Scientist: The target is an ATP-binding protein from Actinomycetota, possibly one domain of it: MEIKIGIQHTARELNLESNLSAEEVEAAVAAALKDGGVLTLADEKDRKVLIPGSKIAYVELGEPTGRRVGFGAI

The starting antibody Fv, numbered sequentially along each chain, is: VH: EVQLVESGGGLVQPGGSLRLSCAASGFTISEYMMHWVRQAPGKGLEWVASIVASSGETYYADSVKGRFTISADTSKNTAYLQMNSLRAEDTAVYYCARDPGYIILNDPDSGDYWGQGTLVTVSS VL: DIQMTQSPSSLSASVGDRVTITCRASQSVGAELAWYQQKPGKAPKLLIYSASYLQSGVPSRFSGSRSGTDFTLTISSLQPEDFATYYCQQSFSDVYTFGQGTKVEIK

Computed backbone of the complex, before any changes:
């Protein structure tokens, strides 16, 4: 599943391929936004990314009609 | 390889002006937030200003607001700090730094980067 | 502004000692706290990102933890190259702030 992450204060979108389900990603994002957490994701190429919850502008899931999970100060 | 090089420091009288430059290489500053951080002799680190190079959005410490202006020229991949109405308490080494925004584990180019610093001395 | 209060301001320790430095935020910063090491005449170096994550190339003897607004940097077994000044820094607000620093000296 493709995951697109908008980062606050950057012109660039982070793009990841993941083995996680949409539900697993949504849970990870929700946890990161709670109590100032950190979103930790790994793609199929074992690339691990750490994103502070306050820096997440949005998360977009998948190739099918995507779900946008928009949080943060925007 | 990521590199930041500050320049433009020197000796200036109180009330004078200087412009500091931070030349970036190995990355595109429009993808990052850039910072100026200073350190007075024998003192701790003090954040001065930040810019989101893509949007031009800026932030300043209260101690410099109204006197200092941070800017970026994305075509030259360079950030600047225009310092006006300089005071003795502005004497410091000025560092330019790249904000990581996020970290990629096992990527040696991920993370923060700092320049070597440039000394600004404000003295009568 | 969010104030970051480090404790202690300095300490003396021997090679092999366990060293603990604390940082308290005046209000919640979540986990958005970094630890930096600085040696004289050099730029700061990032050690810990997001309270507890080691930056690439940082020895595993360094660790960070969080309890509410209290943050701790621990060096499990101090080495000669660890004598330096350490700073915490919050990036939660748009106005960044550093702690005042903790100097770790040879006993």
């Amino acid at each position: 599943m493709e995951i697109k992450i908008g980062i606050q204060h950057t012109a660039r979108e982070l793009n990841l391929e993941s083995n996680l389900s949409a539900e697993e990603v949504e849970a990870a994002v929700a946890a990161a936004l709670k109590d100032g957490g950190v979103l930790t994701l790994a793609d199929e190429k074992d690339r691990k990314v750490l994103i502070p919850g306050s820096k997440i502008a949005y998360v977009e899931l998948g190739e099918p009609t995507g779900r946008r999970v928009g949080f943060g100060a925007i | 390889e990521v590199q930041l090089v500050e320049s433009g420091g020197g000796l200036v009288q109180p009330g004078g002006s200087l412009r500091l430059s931070c030349a970036a290489s190995g990355f595109t500053i429009s993808e990052y937030m850039m910072h100026w951080v200073r350190q007075a002799p024998g003192k701790g680190l003090e954040w001065v200003a930040s810019i989101v190079a893509s949007s031009g959005e800026t932030y300043y410490a209260d101690s410099v607001k109204g006197r200092f202006t941070i800017s970026a020229d994305t075509s030259k991949n360079t950030a600047y700090l225009q310092m006006n109405s300089l005071r003795a308490e502005d004497t410091a080494v000025y560092y330019c730094a790249r904000d990581p925004g996020y970290i990629i584990l096992n990527d040696p180019d991920s993370g923060d980067y700092w320049g070597q610093g440039t000394l600004v001395t404000v003295s009568s | 502004d969010i104030q970051m209060t480090q404790s202690p301001s300095s300490l003396s320790a021997s090679v092999g000692d366990r060293v603990t430095i604390t940082c308290r935020a005046s209000q919640s910063v979540g986990a958005e706290l970094a630890w930096y090491q600085q040696k004289p005449g050099k730029a700061p170096k990032l050690l810990i990102y997001s309270a507890s994550y080691l930056q690439s190339g940082v020895p595993s003897r360094f660790s960070g933890s969080r309890s509410g607004t209290d943050f701790t940097l621990t060096i499990s077994s101090l080495q000669p190259e660890d004598f330096a000044t350490y700073y915490c820094q919050q990036s939660f607000s748009d106005v960044y702030t550093f702690g005042q620093g903790t100097k770790v000296e040879i006993k």

Colleague: Every structure and outcome here comes from computational prediction, not from an experiment.

Scientist: The first step puts tyrosine in place of VH Ser54, which grazes target Thr10 and Ala11, and proline in place of VL Gly30, which grazes target Asp35 and Gly36. Is binding unaffected?

Colleague: Essentially, yes, by prediction, so the starting design remains the parent. The tyrosine rests on Thr10 and Ala11 and the proline on Gly36, but VL Glu32 loses a hydrogen bond to the backbone of target Ser54. Extra contact with these loops seems to buy little.

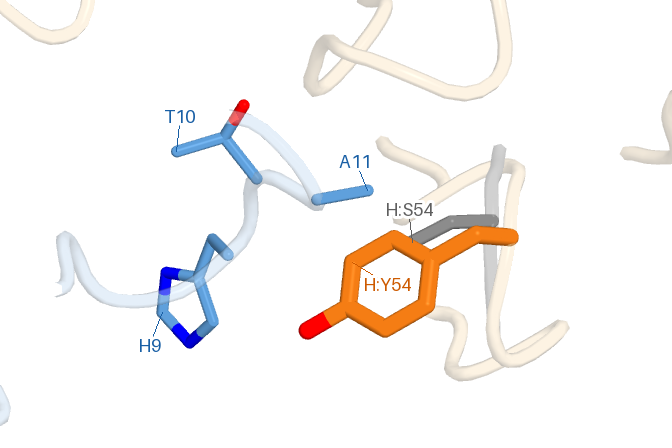
Tyrosine in place of VH Ser54 near target His9, Thr10 and Ala11, with old side chains gray, new ones orange and target residues blue. The close-ups each come from a single predicted structure, whose polar contacts are dashed; a bond that most other predictions lack is treated as absent in the text.

Scientist: Next, glutamine in place of VL Ser91, whose backbone hydrogen-bonds to target Lys55, and alanine in place of VL Phe92, which brushes target Ser54 and Lys55. Does that at least equal the parent?

Colleague: It is predicted to match it, and the parent stays. Glutamine keeps the backbone bond, which needs no particular side chain. Alanine makes no steady contact, and VL Glu32 again loses its bond to the target backbone.

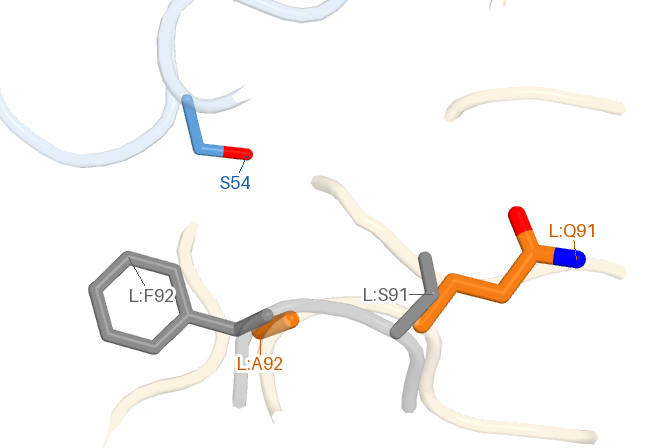
Glutamine and alanine in place of VL Ser91 and Phe92, near target Ser54.

Scientist: Take valine in place of VH Glu31, asparagine in place of both VH Gly101 and Leu105, and tyrosine in place of VL Glu32. Glu31 contacts target Thr10 and Arg12, Gly101 skims Pro52 and Lys55, and Leu105 holds Lys48 and Leu50. Glu32 touches target Pro52, hydrogen-bonds to Ser54 and forms a salt bridge with Lys55. Is binding better?

Colleague: No, predicted binding is worse, and the mutations are dropped. No reliable bound structure emerges. Losing the charge opposite Lys55 could contribute, but four mutations confound the cause.

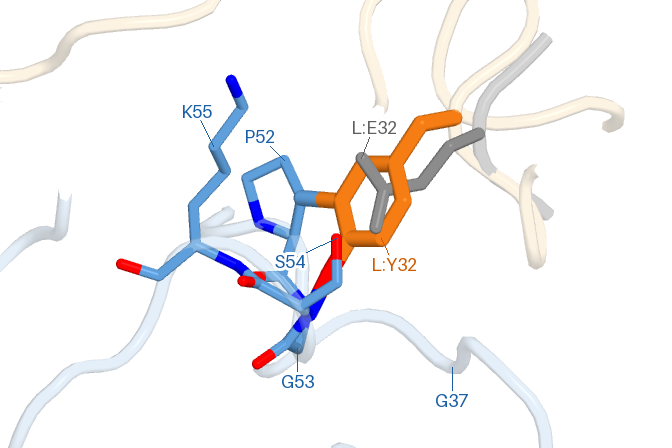
Tyrosine in place of VL Glu32, near target Pro52, Ser54 and Lys55.

Scientist: In VH, consider tyrosine in place of Glu31, beside target Thr10 and Arg12; leucine in place of Pro100, which has no steady contact; and methionine in place of Ile103, which rests on target Leu50 and pairs backbones with it. Where does that stand?

Colleague: Ahead in the predictions, and it becomes the parent. Tyr31 and Leu100 only graze the target, while Met103 keeps the backbone pairing. Nearby, VH Ile104 gains target Val49 and VH Asp107 forms a salt bridge with Arg47. CDR-H3 may sit better along this target strand, though no single mutation can be credited.

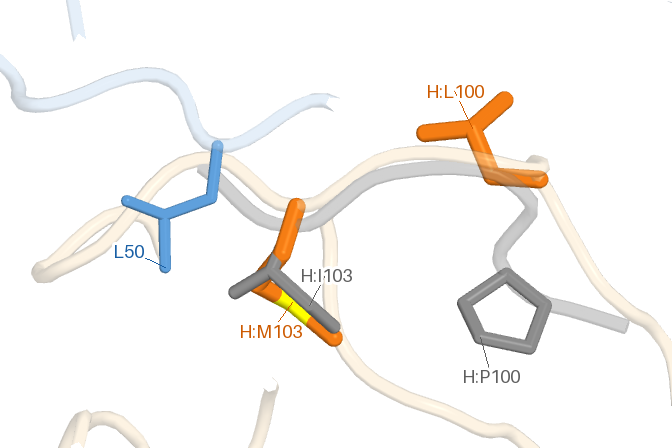
Methionine and leucine in place of VH Ile103 and Pro100, with target Leu50.

Scientist: What about valine in place of VH Met103, paired with target Leu50, and histidine in place of VL Tyr96, which has no steady contact? Help, hindrance or neither?

Colleague: A predicted hindrance, so both are dropped. The backbone pairing survives and VL Tyr53 gains target Val38, but the salt bridge to Arg47 disappears. Either mutation might shift CDR-H3 indirectly.

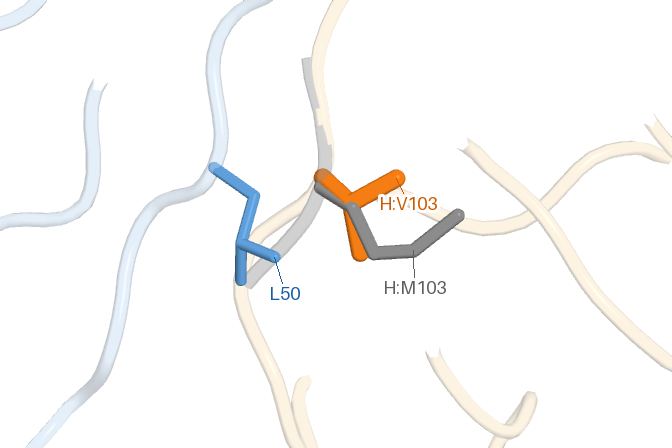
Valine in place of VH Met103, beside target Leu50.

Scientist: How does binding shift with valine in place of VH Leu100, which skims target Ile7 and Thr10, and leucine in place of VH Ile104, which lies on Arg47 and Val49?

Colleague: Downward, as modelled, and the parent stays. The placement becomes uncertain. Both mutations preserve hydrophobicity, so side-chain shape may matter, but no contacts explain the loss.

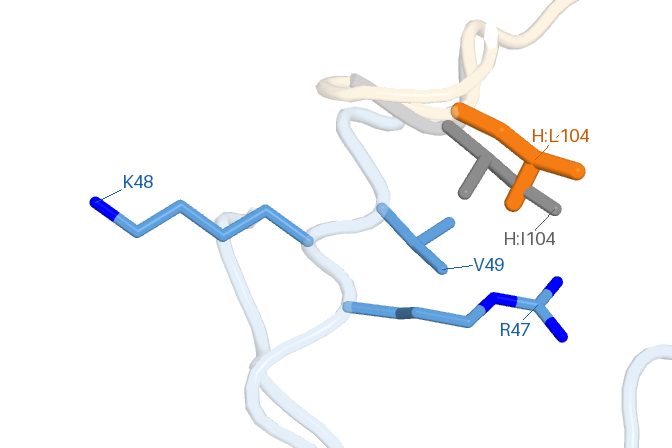
Leucine in place of VH Ile104, near target Arg47, Lys48 and Val49.

Scientist: Now tyrosine in place of VL Gly30, at the edge of target Asp35 and Gly36, and methionine in place of VL Glu32, which engages Pro52, Ser54 and Lys55. Would binding be unchanged?

Colleague: No, it is predicted to drop sharply, with no dependable docking, so neither is kept. Methionine cannot replace glutamate's polar bonds, and a ring at VL 30 may crowd the target loop.

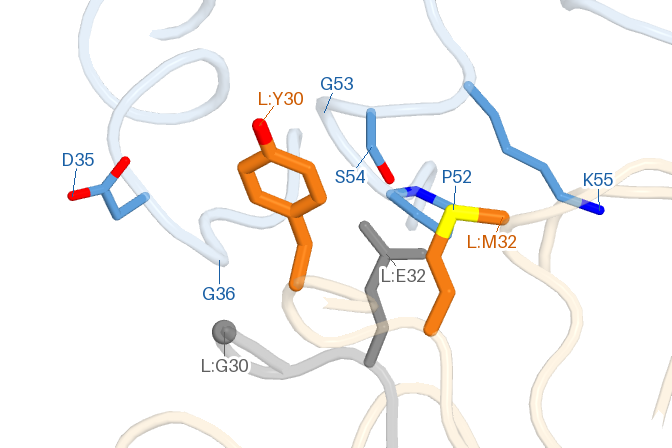
Methionine and tyrosine in place of VL Glu32 and Gly30, near target Asp35, Gly36, Ser54 and Lys55.

Scientist: Try lysine in place of VH Tyr59 and asparagine in place of VL Asp94, both brushing target His9. Add leucine in place of VH Tyr102, which sits against target Ile7, Leu14 and Ile51, and histidine in place of VH Leu105, on Lys48 and Leu50. Does that reach the parent's level?

Colleague: No, it falls far short in prediction and is discarded. The complex is too uncertain to read. Leucine may fill the hydrophobic patch less well than tyrosine's ring, but that is not isolated.

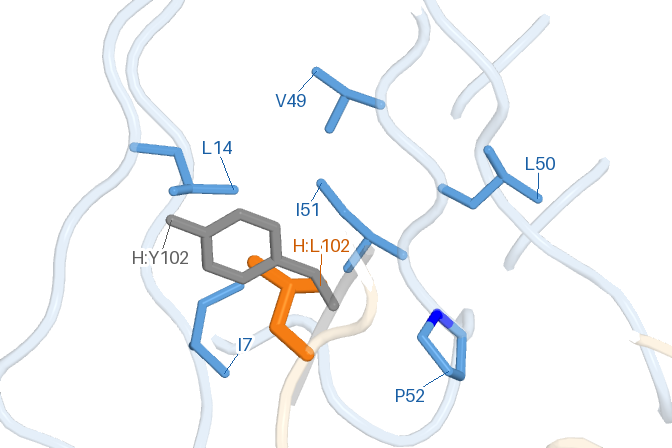
Leucine in place of VH Tyr102, near target Ile7, Leu14 and Ile51.

Scientist: Is binding better with proline in place of VL Gly30, just touching target Asp35 and Gly36, and threonine in place of VL Ser50, just touching Val38?

Colleague: No, it is computed to be about the same, and the parent stays. Proline settles on Gly36 and threonine on Val38. This rim apparently tolerates small additions without rewarding them.

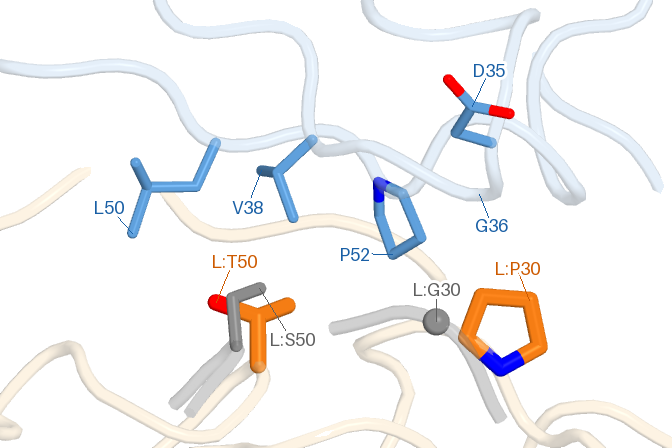
Threonine and proline in place of VL Ser50 and Gly30, near target Gly36 and Val38.

Scientist: Next comes glutamate in place of both VH Met33, grazing target His9, and VH Leu105, on Lys48 and Leu50. With them go tyrosine in place of VH Ile104, on target Arg47 and Val49, and tryptophan in place of VL Tyr96, which lacks steady contact. Where does this rank?

Colleague: Ahead, by prediction, making it the new parent. Tyr104 additionally reaches target Leu14 and Asp43, hydrogen-bonding to the latter. Glu105 keeps the backbone pairing and lies against Arg47 and Lys48, Glu33 hydrogen-bonds to His9, and Trp96 stays clear. VH Asp109 gains a salt bridge to Arg12, although the bridges to Arg47 and Lys55 go, as does VL Ser91's bond. A broad polar ring and an acid plausibly suit this partly hydrophobic, partly basic strand, but the credit is shared.

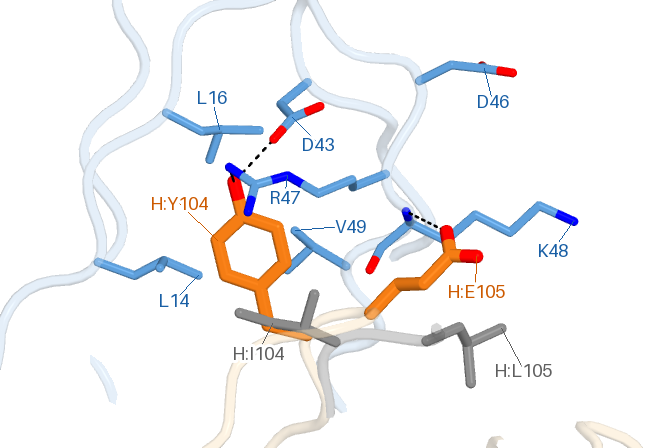
Tyrosine and glutamate in place of VH Ile104 and Leu105, near target Leu14, Asp43, Arg47, Lys48 and Val49.

Scientist: What is your verdict on lysine in place of VH Tyr59, brushing target His9, with glutamate in place of VL Tyr53, which hydrogen-bonds to Thr40 and covers Leu50?

Colleague: A hindrance, according to the prediction, so the parent stays. Lysine has no steady contact. Glutamate still touches Leu50 and forms a salt bridge with Lys48, but loses Thr40. An exposed charge pair may be a poor trade for a ring.

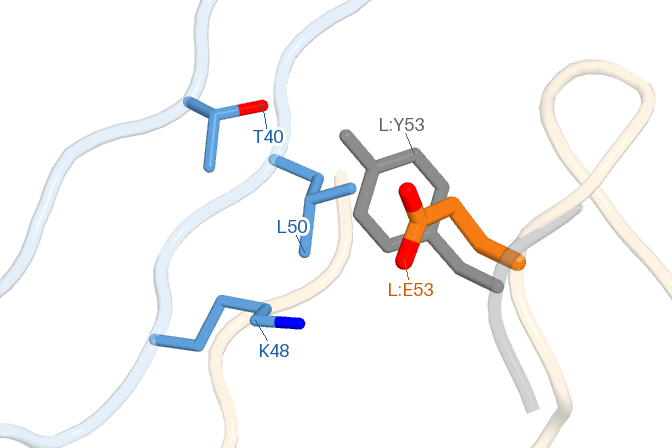
Glutamate in place of VL Tyr53, near target Thr40, Lys48 and Leu50.

Scientist: And glycine in place of both VH Met103 and Glu105, whose backbones pair with target Leu50 and Lys48? Does binding move?

Colleague: Far downward in the prediction, with no trustworthy structure, so both are rejected. Glycine can make the same backbone bonds, but its flexibility probably makes the pairing costlier, and Glu105's side-chain contacts vanish.

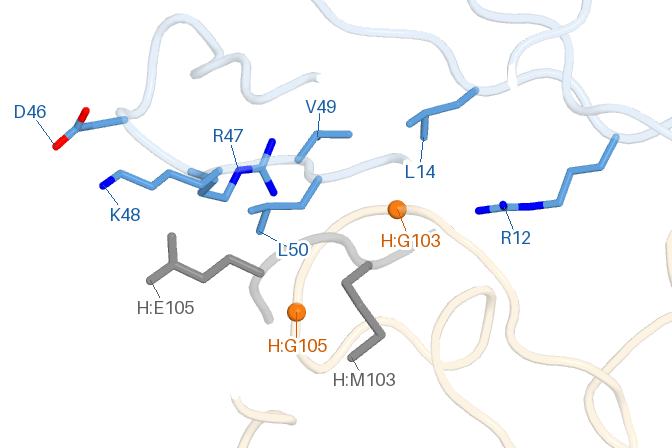
Glycine in place of VH Met103 and Glu105, near target Arg47, Lys48 and Leu50.

Scientist: Suppose we have proline in place of VH Asp109, bridged to target Arg12, and aspartate in place of VL Glu32, which touches Pro52 and hydrogen-bonds to Ser54. Is binding left alone?

Colleague: No, predicted binding falls steeply, and neither is kept. Aspartate retains Ser54 but misses Pro52, and proline makes no steady contact. VH Tyr104 loses its packing on Leu14 and Asp43, and VH Glu33 its bond to His9. Despite a few gains elsewhere, losing the Arg12 anchor may unsettle CDR-H3.

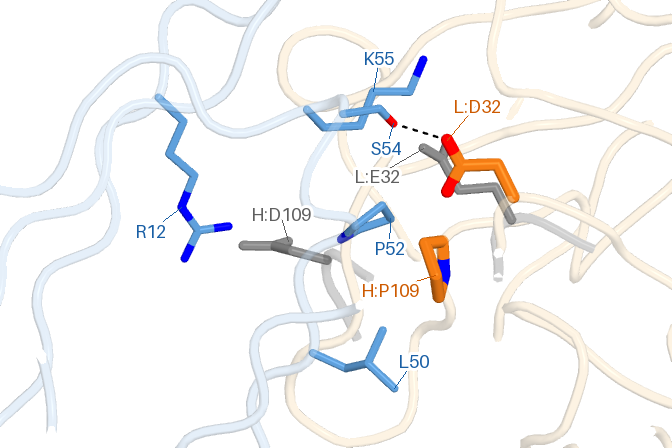
Aspartate in place of VL Glu32 and proline in place of VH Asp109, near target Arg12, Pro52 and Ser54.

Scientist: In VH, take tryptophan in place of Tyr102, on target Ile7, Leu14 and Ile51, glutamate in place of Met103, paired with Leu50, and asparagine in place of Glu105, paired with Lys48. Add asparagine in place of VL Ala31, backbone-bonded to target Gly36. Is that as good as the parent?

Colleague: No, it is predicted to fall well short and is dropped. No convincing complex appears. Extra bulk in the hydrophobic patch or a charge beside Leu50 could be responsible.

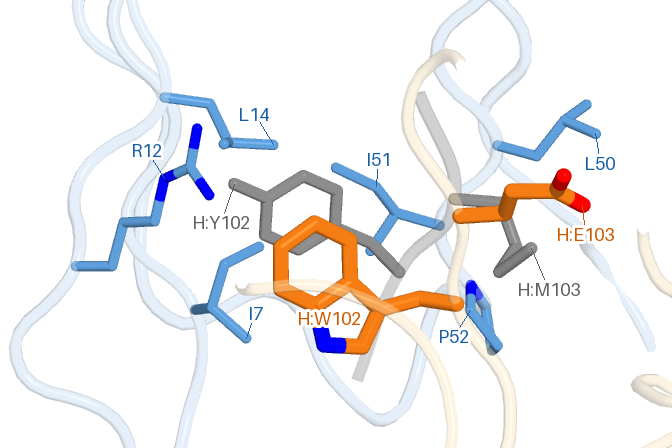
Tryptophan and glutamate in place of VH Tyr102 and Met103, near target Ile7, Leu14, Leu50 and Ile51.

Scientist: Does binding improve with aspartate in place of VH Tyr104, which spans target Leu14, Asp43, Arg47 and Val49, and serine in place of VL Gly30, skimming Asp35 and Gly36?

Colleague: No, it is modelled as much worse, so the parent stays. The aspartate keeps only Val49, and the Arg12 salt bridge and VL Ala31's backbone bond are lost. Serine hydrogen-bonds to Asp35 and Gly36, and other polar bonds appear, but they seem not to replace the ring's coverage.

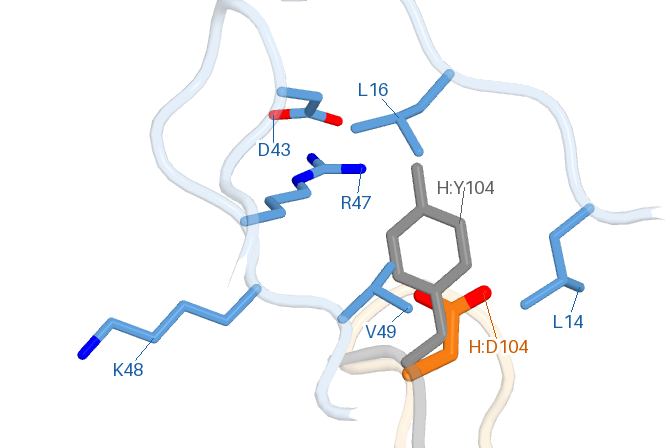
Aspartate in place of VH Tyr104, near target Leu14, Asp43, Arg47 and Val49.

Scientist: Where do we stand with lysine in place of VH Tyr102, against target Ile7, Leu14 and Ile51, and asparagine in place of VL Ser50, grazing Val38?

Colleague: Far behind in predicted binding, with no reliable placement, and both are discarded. The likelier problem is a positive charge in a hydrophobic patch near target Arg12.

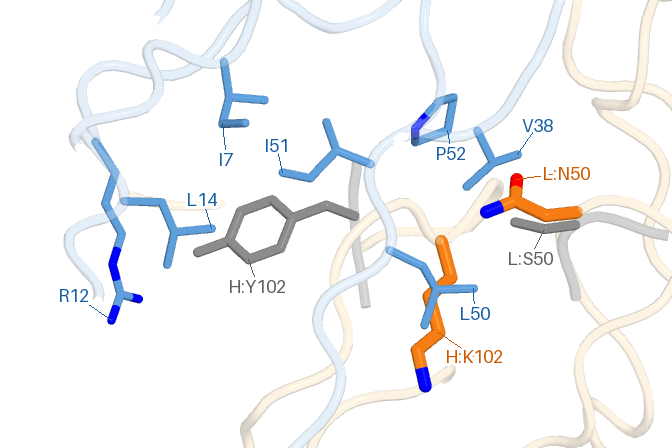
Lysine in place of VH Tyr102 and asparagine in place of VL Ser50, laid onto the parent's pose near target Ile7, Leu14, Val38 and Ile51.

Scientist: Now threonine in place of VH Tyr31 and tyrosine in place of VL Ala31, whose backbones bond to target Thr10 and Gly36 respectively. Do they help or hinder?

Colleague: They are predicted to help, giving a new parent. Threonine hydrogen-bonds to target Arg12 through both backbone and side chain, while tyrosine keeps the Gly36 bond. VH Leu100 gains Arg12 and VL Phe92 gains Gly36, though VH Glu33 loses its bond to His9. Either target loop may be held more snugly.

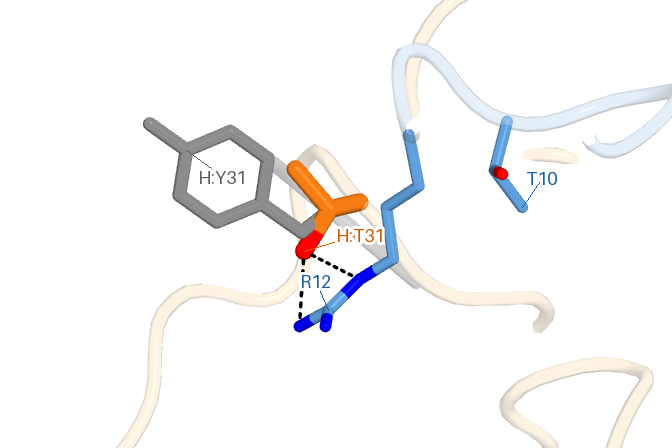
Threonine in place of VH Tyr31, near target Thr10 and Arg12.

Scientist: How does binding shift with tyrosine in place of VH Thr31, hydrogen-bonded to target Arg12, and proline in place of VH Leu100, which leans on that arginine?

Colleague: Upward, by prediction, and both are kept. Tyrosine lies on Ala11 and Arg12, while proline only skims Ile7 and Thr10. VL Ser50 gains Val38, and VH Tyr104 loses Leu14. Proline may stiffen CDR-H3, but the contacts don't clearly explain the gain. Both mutations undo earlier ones, a reminder that a winning group doesn't vindicate each member.

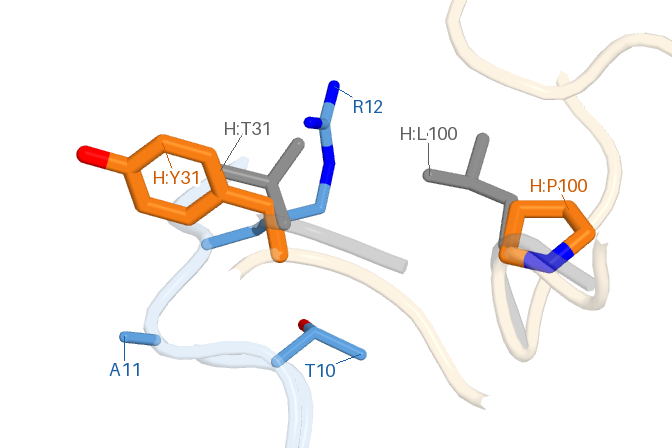
Tyrosine and proline in place of VH Thr31 and Leu100, near target Thr10, Ala11 and Arg12.

Scientist: Which design is best overall?

Colleague: That one, predicted to bind far better than the start, with a confidently modelled interface: VH: EVQLVESGGGLVQPGGSLRLSCAASGFTISYYEMHWVRQAPGKGLEWVASIVASSGETYYADSVKGRFTISADTSKNTAYLQMNSLRAEDTAVYYCARDPGYMYENDPDSGDYWGQGTLVTVSS VL: DIQMTQSPSSLSASVGDRVTITCRASQSVGYELAWYQQKPGKAPKLLIYSASYLQSGVPSRFSGSRSGTDFTLTISSLQPEDFATYYCQQSFSDVWTFGQGTKVEIK

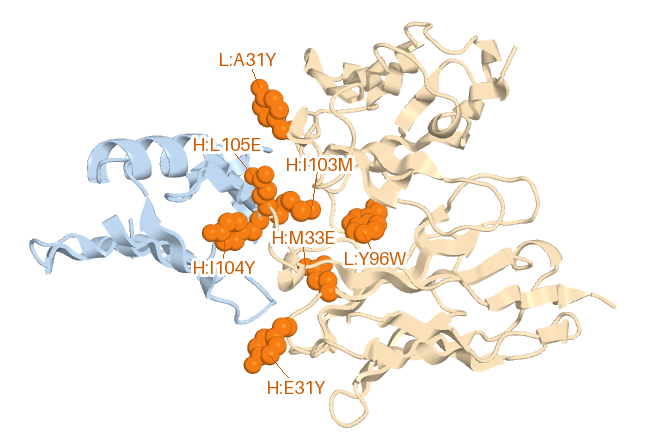
The final complex, with the target pale blue, the binder pale orange and side chains that differ from the start as orange spheres.

Scientist: So what does this target want from a binder?

Colleague: The predictions favor a CDR-H3 that pairs its backbone with target Leu50 and Lys48 through VH 103 and 105, here methionine and glutamate. They favor tyrosine at VH 102, over Ile7, Leu14 and Ile51, and at VH 104, across Asp43, Arg47 and Val49. Target Arg12 is best met by VH Asp109, supported by VH Tyr31 and Tyr32, while VH Glu33 pairs with Lys55. In VL, they favor glutamate at 32 against target Pro52, tyrosine at 53 over Leu50, and a backbone bond from 31, here tyrosine, to Gly36.

They disfavor glycines in the paired strand, charges in place of the contacting tyrosines, and replacing VH Tyr102, VH Asp109 or VL Glu32. Since every step combines mutations, each single-position preference remains an inference.